Minibinder variants against Thioclava 2-amino-4-hydroxy-6-hydroxymethyldihydropteridine pyrophosphokinase

The target was 2-amino-4-hydroxy-6-hydroxymethyldihydropteridine pyrophosphokinase from Thioclava.

Target sequence: MDTNYLVAFGANLPSQFGSPRTTLCAAIERLEQLGFSLVAASRFWSTPAVPEGSGPDFVNACCKMRSSLQPRDALAQLHGVEEEFGRVREGRWSARVVDIDLIASEDRVLPDRESFLRWKNLPPEAQQRDAPTDLILPHPRLQDRAFVLIPLAEIAPLWRHPITGDSVMEMLAALPEAEKNPISPL

Starting minibinder sequence: MSEEEEREYLRILTEYVSRKGVRPIPAEAMPMKDYQLIIDDDTVYVRYGDWVYLVPYELYDEFLREKFR

Every structure and binding effect described here was predicted by computation, not measured.

The first mutant, Y60R, scored far below the starting design, which served as the baseline. Y60, in the binder's second helix, had formed a hydrogen bond to the backbone of target E154, and with arginine there the binder could not be placed reliably. Arginine can also donate hydrogen bonds, but its flexible, charged side chain was probably a poor substitute for a hydroxyl held on a rigid ring.

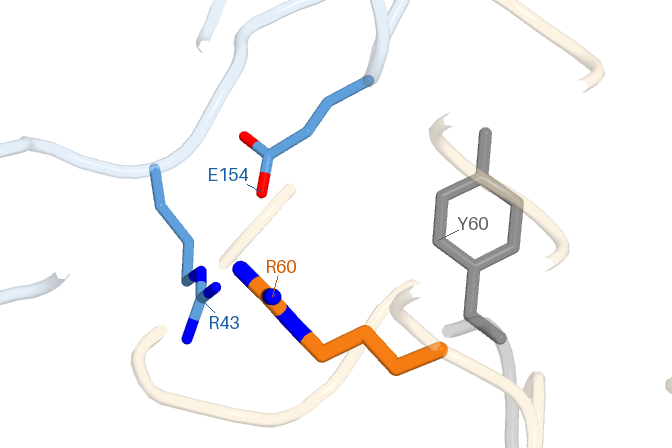
Y60R laid onto the earlier design's pose near target R43 and E154, with the old side chain gray, the new one orange and target residues blue. Here and below, any dashes link polar atoms that lie close in one sampled model; some don't hold up in repeat predictions, and the text doesn't count them.

Y9F, in the binder's first helix, scored about level with the baseline and was not kept. Phenylalanine lay against target P157 and L158 just as tyrosine had, suggesting that this nonpolar patch had little use for the hydroxyl. Elsewhere, binder M32 left target L38 and binder D41 lost its salt bridge to target R21, at no evident cost.

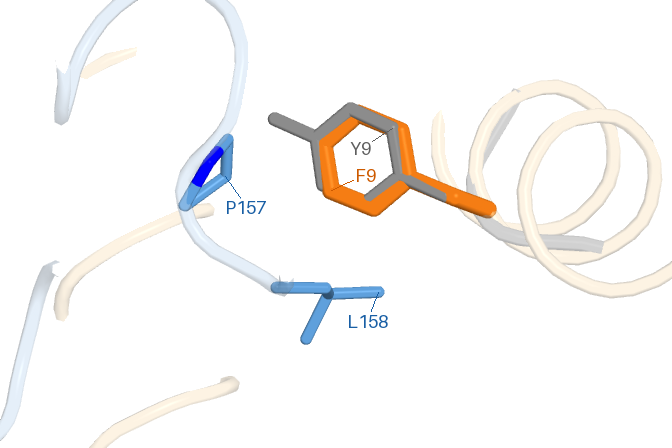
Y9F beside target P157 and L158.

A mutant combining Q36I, I39L and Y57R came out far behind in the prediction. In the baseline, binder Q36 and I39 paired through backbone hydrogen bonds with target V39 and A41, joining the binder's first strand to a target strand. Binder Y57, in the second helix, both packed against and hydrogen-bonded to target R43 and E154. The mutant had no dependable pose. An arginine facing target R43 was a plausible cause, though the three mutations could not be separated.

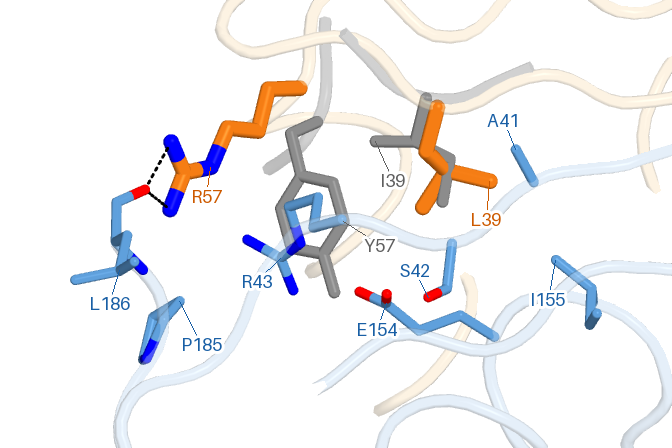
I39L and Y57R with target A41, S42, R43, E154 and their neighbors.

F68L left the prediction about where it was. F68, in the binder's C-terminal loop, had rested on target P157, L158 and M169. The smaller leucine held on to P157 and L158, so reaching M169 appeared unnecessary. The baseline kept its phenylalanine.

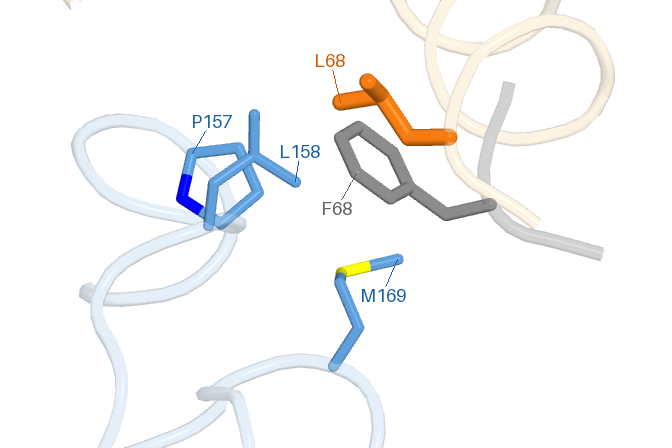
F68L with target P157, L158 and M169.

F68Y also scored about the same as the baseline and was set aside. Of phenylalanine's partners, tyrosine retained only target L158. Taken with the leucine result, this suggested that various bulky side chains could serve at this position.

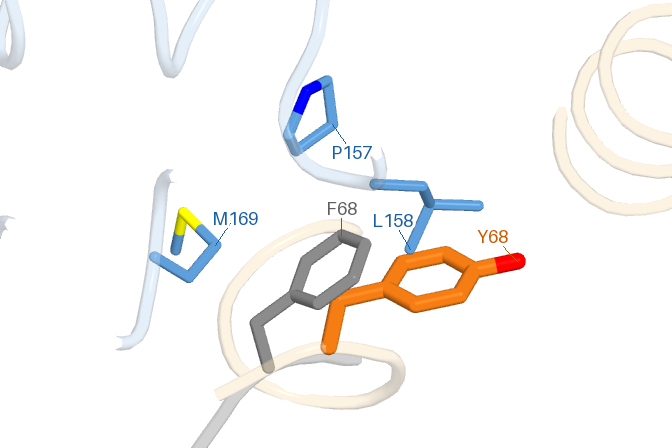
F68Y with target P157, L158 and M169.

With E5S, the design came out roughly even, and the baseline stood. E5, in the binder's first helix, had only grazed target L158, and serine made no lasting contact, so there was probably little to lose by dropping the charge.

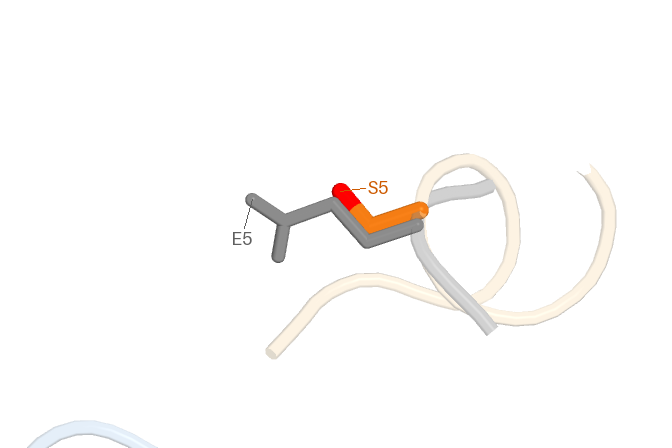
E5S, with no target residue near enough to draw.

M32F, I39L and Y57F together scored below the baseline. In a binder loop, F32 gave up methionine's contact with target L38. Binder L39 preserved the backbone bond to target A41 and the packing against S42, R43 and E154. Binder F57 still leaned on target R43 but, lacking a hydroxyl, made no hydrogen bond to R43 or E154, and it no longer packed against E154. Those losses offered the likeliest explanation, although Y57F was not tested alone.

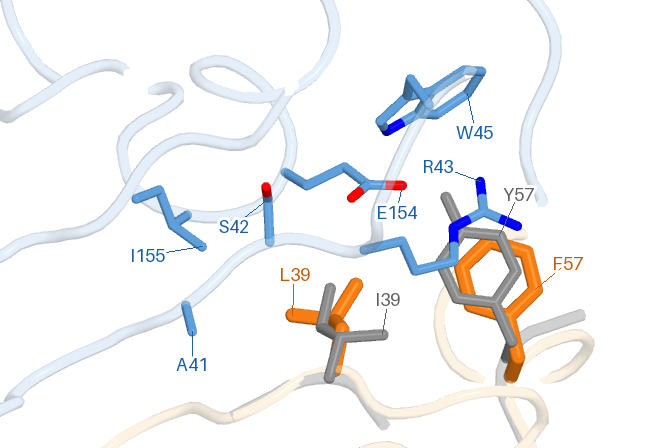
I39L and Y57F among target A41, S42, R43, W45, E154 and I155.

E5D made no real difference to the prediction and was not carried forward. Aspartate brushed target L158 as lightly as glutamate had, again suggesting that binder position 5 contributed little.

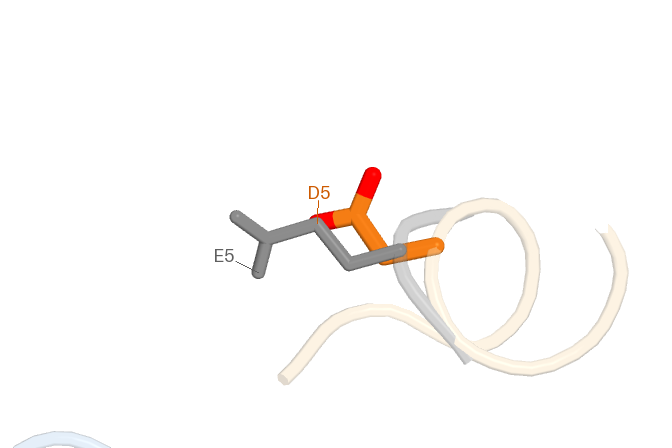
E5D, with no target residue within drawing range.

D41Y came out ahead in the prediction and became the baseline. In the loop after the binder's first strand, a salt bridge to target R21 gave way to tyrosine packing against the same residue. An aromatic ring can lie along an arginine side chain, and this may have been worth more than an ion pair competing with water.

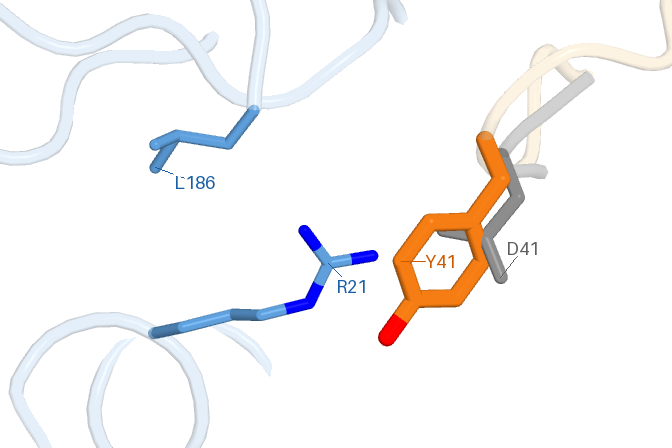
D41Y with target R21 and L186.

The combination of M32S, Y57F and Y60W scored far below the new baseline. Binder M32 had been only in glancing contact with target L38, whereas Y57 had hydrogen-bonded to target R43 and E154, and Y60 to the E154 backbone. No trustworthy pose emerged for the mutant. Removing both tyrosine hydroxyls probably mattered most, but no single mutation could be blamed.

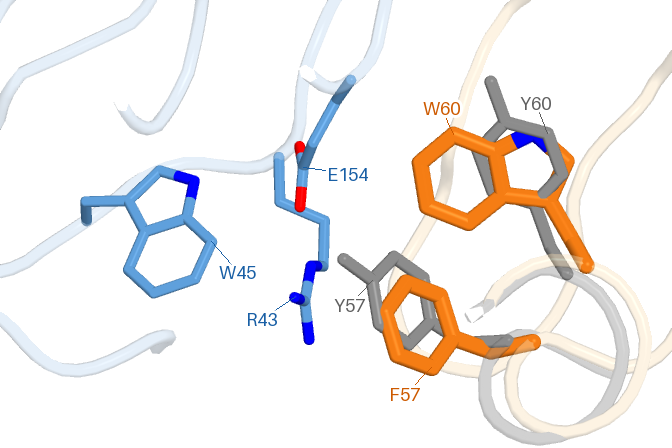
Y57F and Y60W with target R43, W45 and E154.

Y35G, in the binder's first strand, scored above the baseline and was kept alongside D41Y. The tyrosine had only skimmed target L38 and V39, and glycine stayed in slight contact with V39. The larger changes were elsewhere: binder Q36 traded its backbone bond with target V39 for a hydrogen bond to the backbone of target L38, binder E6 gained a hydrogen bond to target N4, and binder F68 left target M169. Removing a bulky, little-used side chain may have let the strand settle differently.

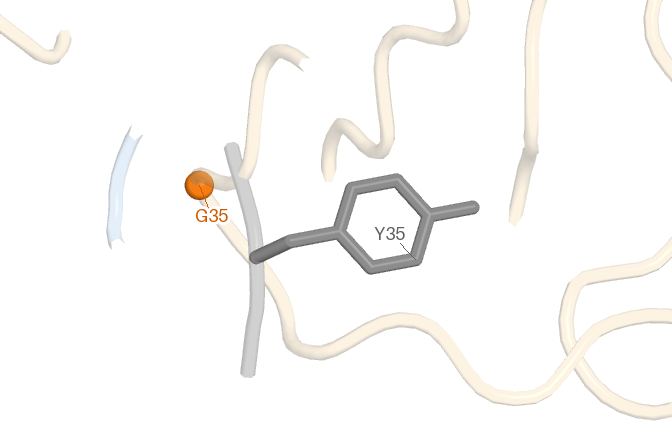
Y35G, with the old binder laid onto the new pose and no target residue close enough to draw.

A mutant carrying Y9F, I25V and Q36L came out far behind. Binder F9 kept target P157 but lost L158, and loop position 25 had no stable target contact before or after. Binder L36 packed against target L38 and V39 but could not make glutamine's hydrogen bond to the L38 backbone. New hydrogen bonds from binder K33 to target S37 and L38 did not compensate. Because Y9F had been neutral on an earlier baseline, Q36L was the leading suspect, though an unproven one.

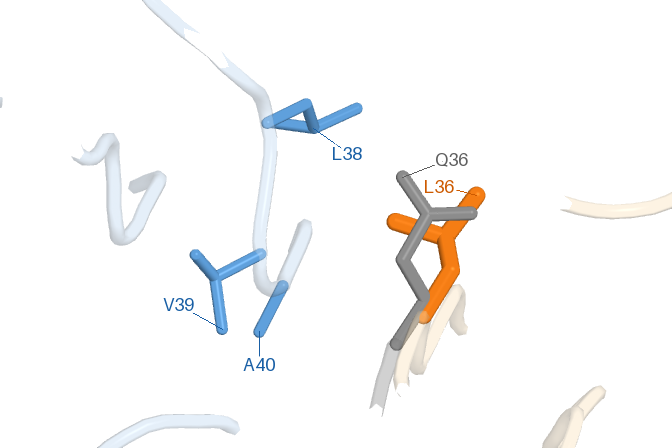
Q36L beside target L38, V39 and A40.

E6D scored far below the baseline. From the binder's first helix, E6 had formed a hydrogen bond to target N4 and salt bridges to target K64 and R66. Aspartate kept the charge on a side chain one carbon shorter, yet the mutant could not be positioned with confidence. Shorter reach may have mattered in this particular sequence, but there were no reliable contacts to confirm it.

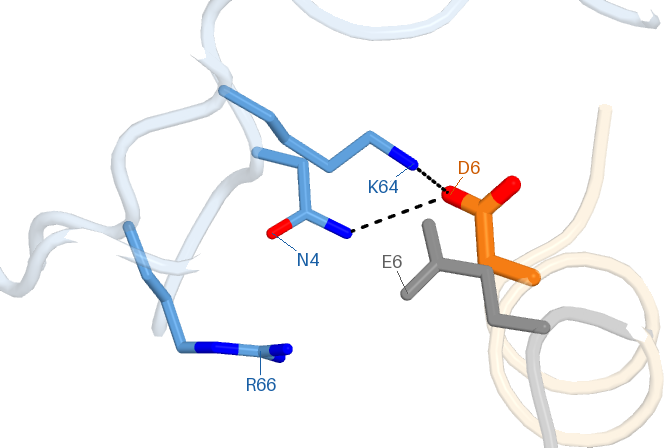
E6D with target N4, K64 and R66.

E6D combined with D40I and Y41D came out ahead in the prediction, and all three mutations entered the baseline. Here binder D6 made the same bonds to target N4, K64 and R66 as glutamate had, so aspartate was not inherently too short. Binder D40, in the first strand, had made marginal contact with target R21, while I40 had no steady partner. Binder Y41, by then resting on target L186, reverted to an aspartate that only grazed target R43 and L186, and binder M1 left target L158. These contacts did not explain the gain. The opposite outcomes with E6D showed how much a mutation's result could depend on the changes accompanying it.

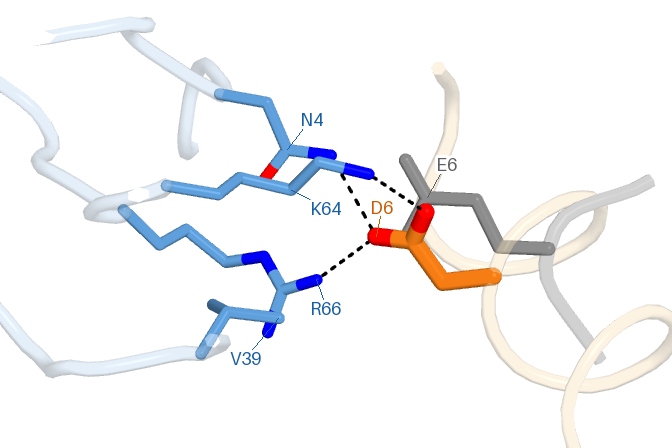
E6D with target N4, V39, K64 and R66.

Y60G scored far below this baseline. Glycine lost the hydrogen bond to the backbone of target E154, while binder Y9 came off target P157 and binder I39 came off target S42. A new salt bridge from binder D42 to target R43 did not make up for it. As with Y60R, the result suggested that the tyrosine helped to seat the wider interface.

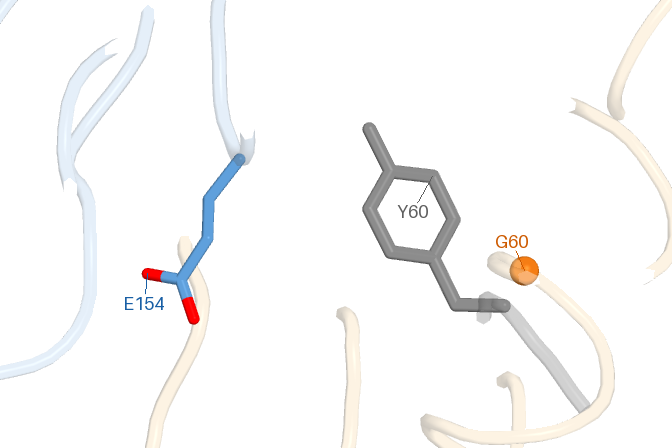
Y60G next to target E154.

On its own, Y57R came out far behind in the prediction. The arginine still packed against target R43, but it lost tyrosine's hydrogen bonds to target R43 and E154 and brought a positive charge close to R43. Repulsion and the missing bonds probably both contributed, consistent with the earlier triple mutant containing Y57R.

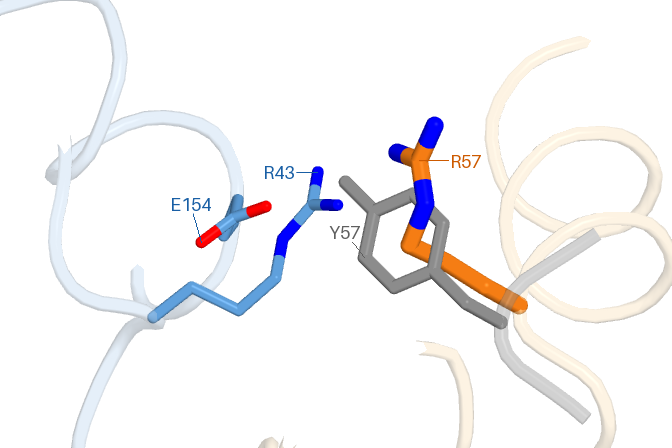
Y57R with target R43 and E154.

D41A scored about even with the baseline and was not adopted. Alanine, like aspartate, made only faint contact with target R43 and L186, so the charge at binder position 41 seemed dispensable here. Binder I38 lost its packing against target A40 without apparent penalty.

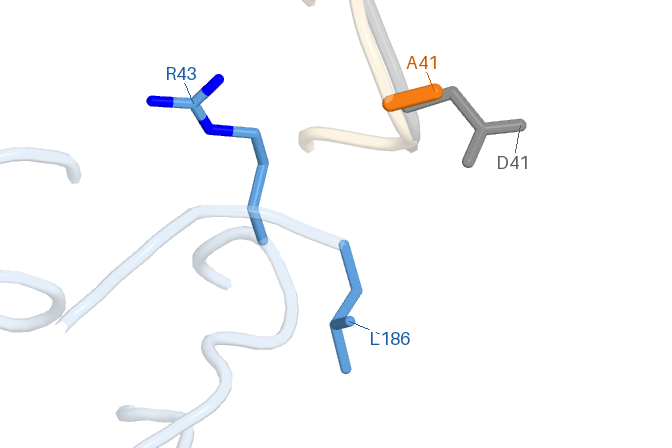
D41A with target R43 and L186.

The best design overall came from the mutant combining E6D, D40I and Y41D. With position 41 back to aspartate, it differed from the start by E6D, Y35G and D40I. It scored far above the starting design, and its interface was predicted with confidence.

Final minibinder sequence: MSEEEDREYLRILTEYVSRKGVRPIPAEAMPMKDGQLIIIDDTVYVRYGDWVYLVPYELYDEFLREKFR

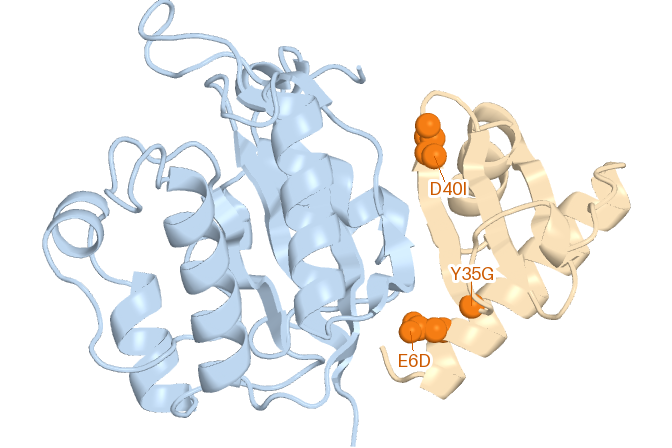
The whole final complex, with the target pale blue, the binder pale orange and side chains that differ from the start as orange spheres.

The predictions favored a binder strand paired with the target's, with backbone hydrogen bonds from binder L37 and I39 to target V39 and A41, and the nonpolar binder I38 against target L38, A40 and A41. They favored tyrosines at binder positions 57 and 60, the first bonding to target R43 and E154 and the second to the E154 backbone. An acidic residue at binder position 6 suited target N4, K64 and R66, although aspartate scored well only together with the changes at positions 40 and 41. The patch at target P157 and L158 accepted either tested aromatic residue at binder position 9, and an aromatic residue or leucine at 68. Glycine was preferred to tyrosine at binder position 35, and a hydrogen-bonding side chain was probably useful at 36. The predictions argued against replacing binder Y57 or Y60, placing a positive charge beside target R43, or assuming that a conservative mutation at binder position 6 would be harmless.